# Mutating a minibinder against a Roseibium flavin oxidoreductase

The surface that this binder covers on a flavin oxidoreductase from Roseibium is assembled from helices, strands and loops. It presents basic side chains near the amino terminus, tyrosines on the strands, and loops bearing histidine, glycine and proline. The binder is a helical minibinder of 79 residues.

Target sequence: MTANHPLKDLRKALGRFTTGICIAATRKPDGSPVGLTINSFNSVSLDPPLVLWSIAGHAMSAPVFSEAEGFAISVLGADQRQVADRFAGPGDRFAFDDWAFGDHGAPFIRRAIAVFECRTVFQYEGGDHTIHVGEVLKHWTRPGAPLIYMDGQYGRAYPAGKVAC

Starting binder sequence: MMTDEEIIEKEWEYLKSQGITEEEFLEFLRALVRASPDDDELLAAYADFLARQGLLGGFDPSVPYDDLIKAAREYLRRQ

Here is the predicted structure of the unmutated complex.
Amino acid sequence: MTANHPLKDLRKALGRFTTGICIAATRKPDGSPVGLTINSFNSVSLDPPLVLWSIAGHAMSAPVFSEAEGFAISVLGADQRQVADRFAGPGDRFAFDDWAFGDHGAPFIRRAIAVFECRTVFQYEGGDHTIHVGEVLKHWTRPGAPLIYMDGQYGRAYPAGKVAC
Amino acid sequence: MMTDEEIIEKEWEYLKSQGITEEEFLEFLRALVRASPDDDELLAAYADFLARQGLLGGFDPSVPYDDLIKAAREYLRRQ
Repeated sequence: MTANHPLKDLRKALGRFTTGICIAATRKPDGSPVGLTINSFNSVSLDPPLVLWSIAGHAMSAPVFSEAEGFAISVLGADQRQVADRFAGPGDRFAFDDWAFGDHGAPFIRRAIAVFECRTVFQYEGGDHTIHVGEVLKHWTRPGAPLIYMDGQYGRAYPAGKVAC
Repeated sequence: MMTDEEIIEKEWEYLKSQGITEEEFLEFLRALVRASPDDDELLAAYADFLARQGLLGGFDPSVPYDDLIKAAREYLRRQ
């Protein structure tokens, strides 16, 4: 076993910061959907209502998001690990029925605990990623505990004093 | 349209640039092949690798499972 690569060490450190898990999705010019699992979603502003997320330039869908007018973010619940796996892996990600096109054209996950339908307002280069900032055009929530990601593992949130895993 | 060989080589070059060792990559491919008769197990193995390595949101192949597995088997055979 040799010393770890500097980027692997950095990713391990970044993984100490707990996040939720989301699906970022948009629509190609031909009308077909595209989406991927992310842990980079965050809020930016309340007025105007802005959110951000980032995508690696290596991702096959990166050009689609860069050319699209908008996107949707679906925040996954603790019981939606399978959806997180689906949008992280190979195959036809949209060959199931727990999604739909939103009012503003981007796909969303039907049973997500929060959905943000966004218009893209800024894109910034962030080294090997592109940062997308969207203005929230429509949002809604559903009851449910969030799917949690920390230390390269999925888990769920518990009240203070309980162990999450 | 990428060939099976091009798919695996592109993925390996990217993963190598992210600090994944050849042994880790071979174990990843072996896990995919071991799981392959079951699409749910295959998806879980793939997603688990990316999650454990901190690579969510950066690795987004759009290939059928059968093509991925065929490419993985061929790559492993040549090792």

All structures here are computer models, and the effects on binding are predicted from them rather than measured. Each variant is built on, and compared with, the best design so far, called the incumbent. Its mutations are carried forward only if it replaces that incumbent.

## Ala51Ser + Phe59Leu

Taken as a pair, Ala51Ser + Phe59Leu appears binding-neutral in the prediction. In the binder's third helix, serine keeps alanine's backbone hydrogen bond to target Tyr149 but no longer rests against Tyr154. Loop residue 59 only grazes the target in either form. Binder Gly57 also loses its backbone hydrogen bonds to target Thr37 and Ala56, at no evident net cost.

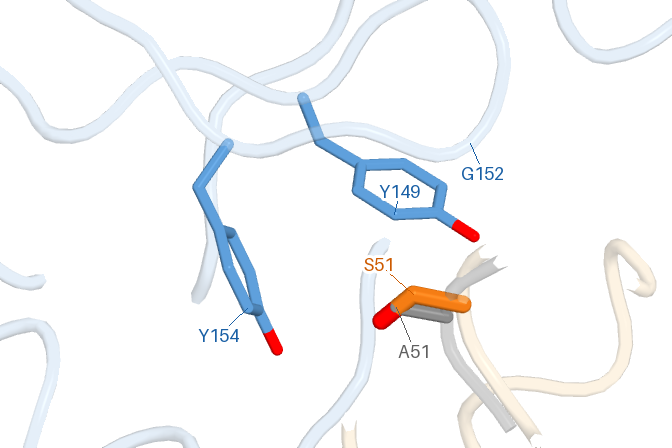
Ala51Ser is shown with target Tyr149, Gly152 and Tyr154, with the old side chain gray, the new one orange and target residues blue. Only one of the repeated predictions is pictured each time, with dashes for its possible hydrogen bonds; the discussion ignores those that don't recur across predictions.

## Leu43Ile + Asp60Met

With Leu43Ile + Asp60Met, the target is predicted to find the binder an essentially unchanged partner. Leu43, in the third helix, lies against target Asp85, Arg86 and Gly89, whereas isoleucine retains only Asp85. Methionine gives up the loop aspartate's salt bridge to target Arg93 and hydrogen bonds to Ser61, suggesting that these are dispensable.

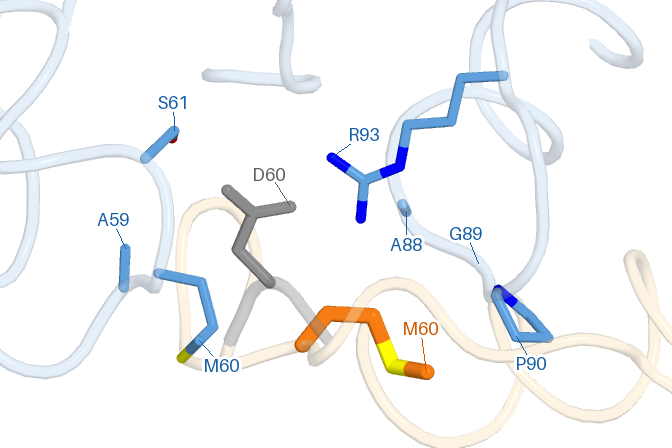
Asp60Met is shown among target residues including Ala59, Met60, Ser61 and Arg93.

## Ile20Lys

For this binder, Ile20Lys is predicted to hinder binding severely. The loop isoleucine only brushes target Lys8 and Arg11, yet the variant cannot be placed reliably on the target. A positive charge beside these basic residues may be repelled, or the isoleucine may support the binder's own fold.

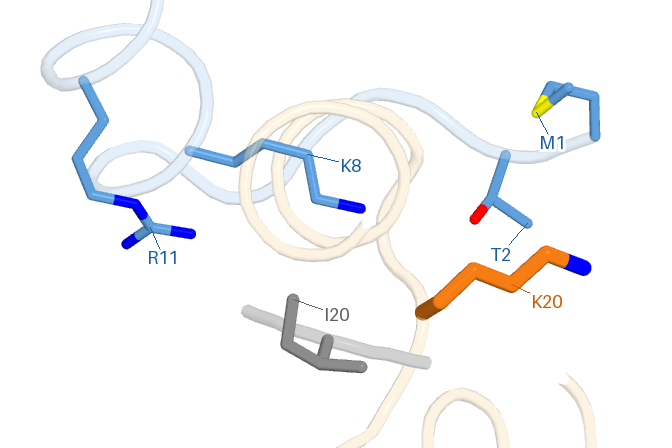
Ile20Lys is overlaid on the earlier design's pose, near target Lys8 and Arg11.

## Arg52Lys + Pro61Leu

Predicted binding under Arg52Lys + Pro61Leu is preserved. Binder residue 52 stays basic and only skims target Gly152. In the following loop, leucine keeps proline's faint contact with target Met60 and just reaches Pro90. Such marginal contacts plausibly explain the tolerance.

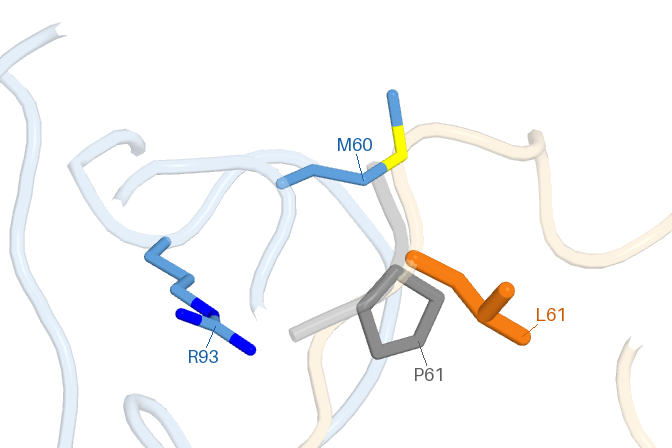
Pro61Leu is shown with target Met60 and Arg93.

## Ser17Asn + Tyr46Ile

The modelled interaction of the Ser17Asn + Tyr46Ile variant keeps roughly the strength of the incumbent. Binder residue 17 stays peripheral, near target Leu7. In the third helix, isoleucine covers target Gly89 and Pro90 as tyrosine does, so a nonpolar surface seems sufficient there without a ring.

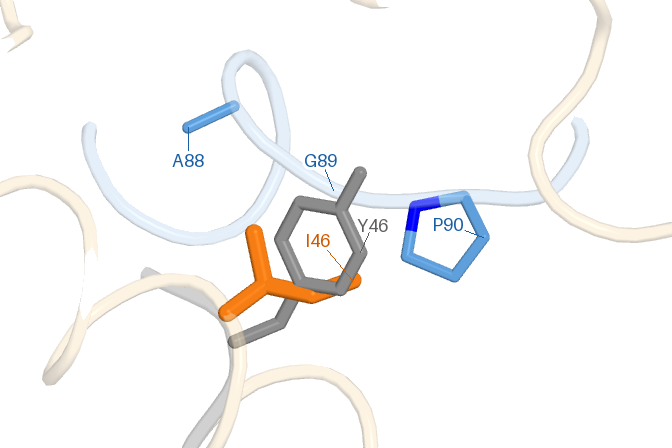
Tyr46Ile is shown beside target Ala88, Gly89 and Pro90.

## Glu24Met + Leu56Gln

Taken together, Glu24Met + Leu56Gln appears to disfavor binding strongly, and the model yields no trustworthy pose. In the incumbent, Glu24 of the second helix forms a salt bridge with target Lys8, while loop residue Leu56 nestles against target Thr37 and Tyr149. Methionine removes the charge and glutamine makes a hydrophobic contact polar, so either could be responsible.

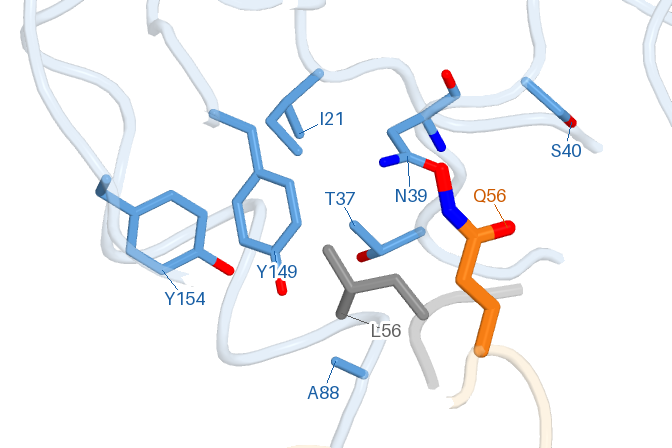
Leu56Gln is shown among target residues including Ile21, Thr37, Tyr149 and Tyr154.

## Ala51Met

If Ala51Met is engineered into the binder, the target is predicted to find it a tighter partner. The backbone hydrogen bond to target Tyr149 and the contact with Tyr154 persist, and the longer side chain now packs against Tyr149 as well. Flexible, polarizable methionine suits aromatic rings, which probably explains the gain. This variant replaces the starting design as the incumbent.

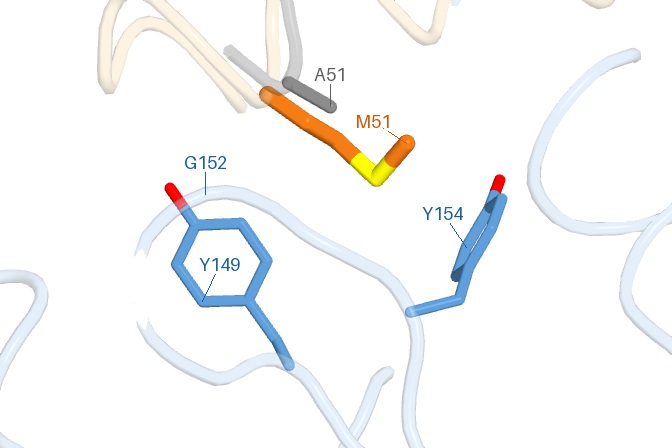
Ala51Met is shown with target Tyr149, Gly152 and Tyr154.

## Tyr14Met

For this binder, Tyr14Met hinders predicted binding. Tyr14, in the first helix, leans on target His58, whereas methionine finds no lasting contact. A flat ring may meet the imidazole better than a flexible chain does, although contacts also shift around binder residues 43, 50 and 60.

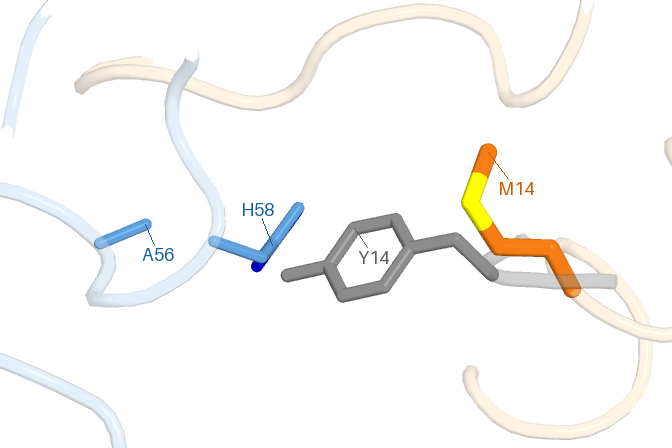
Tyr14Met is shown with target Ala56 and His58.

## Tyr14Trp

Binding under Tyr14Trp is computed to be preserved. Tryptophan keeps the packing against target His58, consistent with a preference for an aromatic ring. It also forms a hydrogen bond to that histidine without any clear benefit, and the incumbent retains Tyr14.

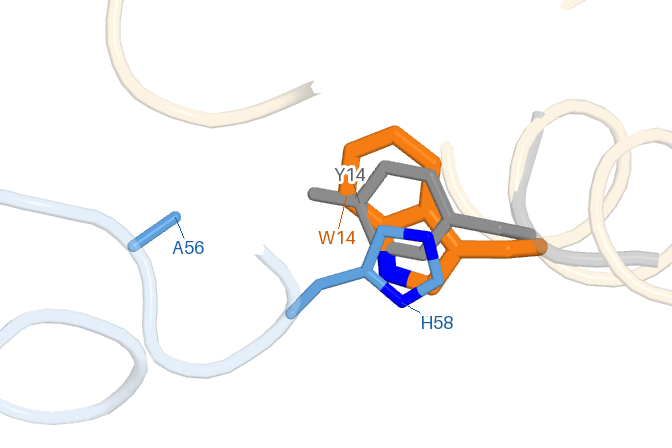
Tyr14Trp is shown with target Ala56 and His58.

## Gln18Trp + Leu43Gln

The interaction made by the Gln18Trp + Leu43Gln variant gains predicted strength over the incumbent. In the first helix, Trp18 keeps the backbone hydrogen bond to target Arg11 and adds packing against Leu7 and Arg11. Gln43 still lies along target Asp85 and Arg86, and its amide hydrogen-bonds to their backbone and that of Pro90, as leucine's side chain cannot. Binder Leu32 and Ala35 also settle onto target Pro90, and binder Glu11 engages target His58. The contributions cannot be separated, and both mutations join Met51 in the new incumbent.

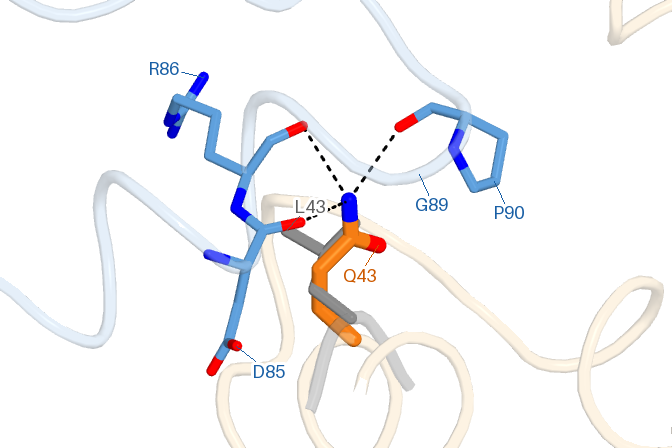
Leu43Gln is shown with target Asp85, Arg86, Gly89 and Pro90.

## Glu11Leu + Glu24Leu

Taken as a pair, Glu11Leu + Glu24Leu appears strongly unfavorable to modelled binding. Leucine at binder position 11 loses the hydrogen bond and packing with target His58, and at 24 it loses the salt bridge to target Lys8. Both target residues can pair with a carboxylate. Removing Glu24 again accompanies a large setback, though again alongside another mutation.

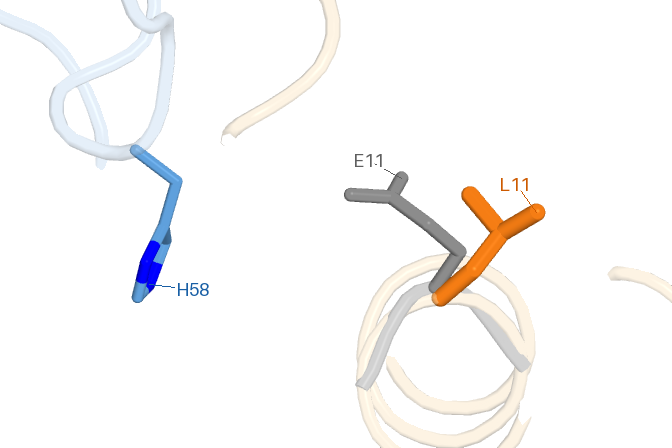
Glu11Leu is shown with target His58.

## Arg52Tyr + Ser62Ile

With Arg52Tyr + Ser62Ile, the target is expected to find the binder a much looser partner. Tyr52 remains at the margin of target Gly152, while Ile62 loses the loop serine's contact with target His58. Binder Glu11 loses its hydrogen bond to His58, and binder Leu32 and Ala35 leave target Pro90, although other contacts form. The binder may be reseating, but the contacts do not show which mutation drives this.

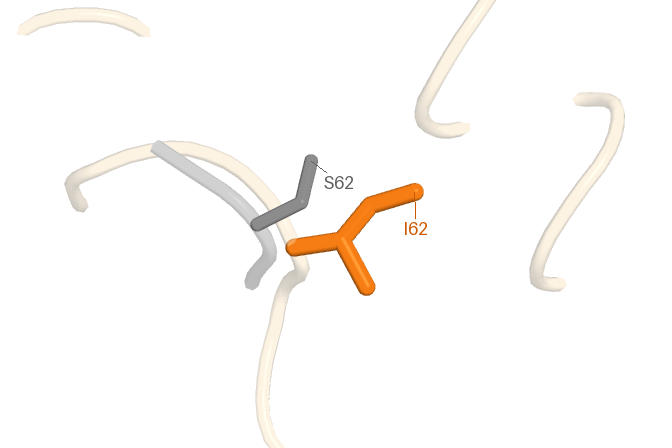
Ser62Ile is shown with the old binder overlaid on the new pose and no target residue near enough to draw.

## Tyr14Asn

For this binder, Tyr14Asn is predicted to hinder binding greatly. Asparagine still packs against target His58, so contact alone is insufficient. Elsewhere, hydrogen bonds from binder Glu11 to target His58 and from binder Gln43 to target Asp85 disappear. Together with the methionine and tryptophan results, this suggests that a large aromatic residue helps seat the first helix.

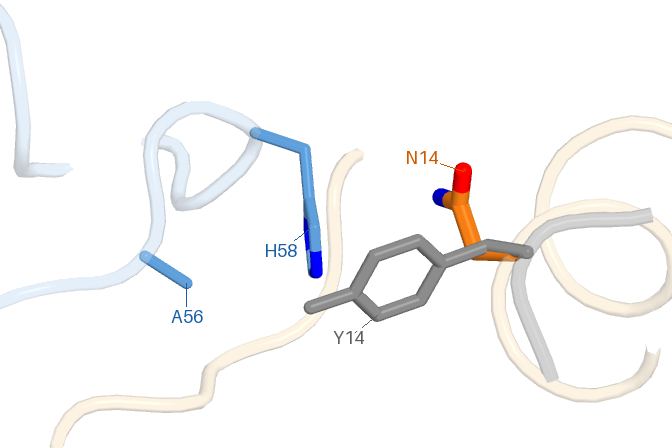
Tyr14Asn is shown with target Ala56 and His58.

## Tyr46Glu + Leu50Lys

Predicted binding under Tyr46Glu + Leu50Lys is heavily impaired. Glu46 still covers target Gly89 and Pro90, but sets a charge against an uncharged surface. Lys50 gains packing and a hydrogen bond to the backbone of target Ala88, which leucine merely grazes, yet it approaches the like-charged target Arg93. Charge burial, repulsion or both may outweigh the new contacts.

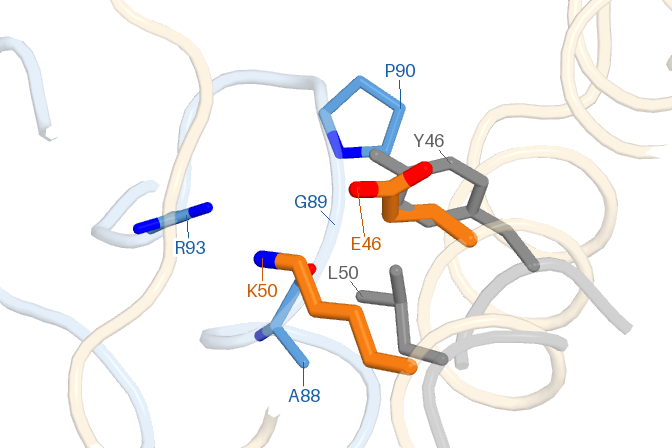
Tyr46Glu + Leu50Lys is shown with target Ala88, Gly89, Pro90 and Arg93.

## Phe59Tyr + Val63Ile

The computed interaction of the Phe59Tyr + Val63Ile variant gains strength over the incumbent. Both are conservative loop changes: residue 59 shifts its glancing contact from target Leu36 to His58, and residue 63 still just reaches target Met60. Binder Gly58 loses a backbone hydrogen bond to target Thr37. The contacts do not explain the gain, but both mutations are carried forward.

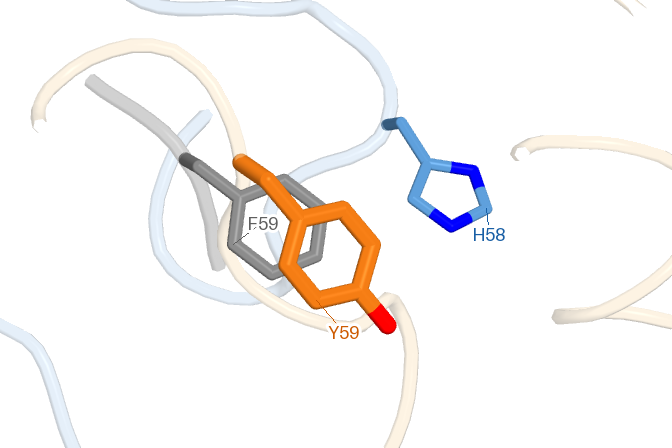
Phe59Tyr is shown with target His58.

## Gln18Trp + Leu43Gln + Ala51Met + Phe59Tyr + Val63Ile

The best design combines these mutations, has a confidently modelled interface and is predicted to bind far better than the starting design.

Final binder sequence: MMTDEEIIEKEWEYLKSWGITEEEFLEFLRALVRASPDDDELQAAYADFLMRQGLLGGYDPSIPYDDLIKAAREYLRRQ

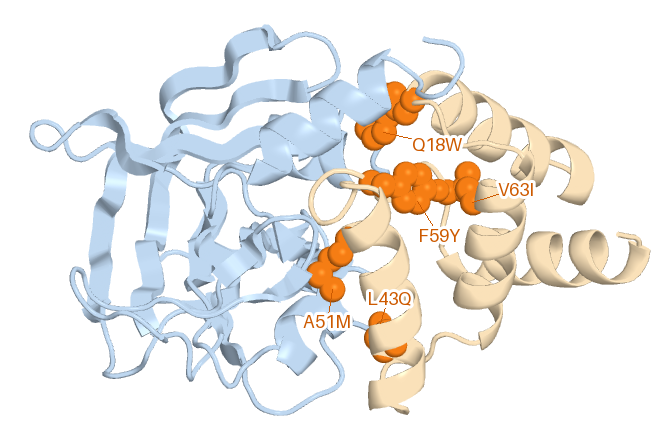
The whole final complex is shown with the target pale blue, the binder pale orange and side chains that differ from the start as orange spheres.

The predictions favor a third helix with methionine at 51 against target Tyr149 and Tyr154, and with tyrosine or isoleucine at 46 over target Gly89 and Pro90. They also favor glutamine at 43, bonding to the target backbone, though only its combination with Trp18 is tested. Tyr59 and Ile63 are likewise supported only as a pair. Around target His58, the preferred binder has an aromatic residue at 14 and retains Glu11 and Ser62. It also keeps Glu24 opposite target Lys8 and hydrophobic Leu56 against target Thr37 and Tyr149.

The clearest things to avoid are lysine at binder position 20 and loss of the ring at 14. On the less direct evidence of paired mutations, the predictions also disfavor charges at 46 and 50, nonpolar replacements at 11 and 24, a polar residue at 56, and Tyr52 combined with Ile62.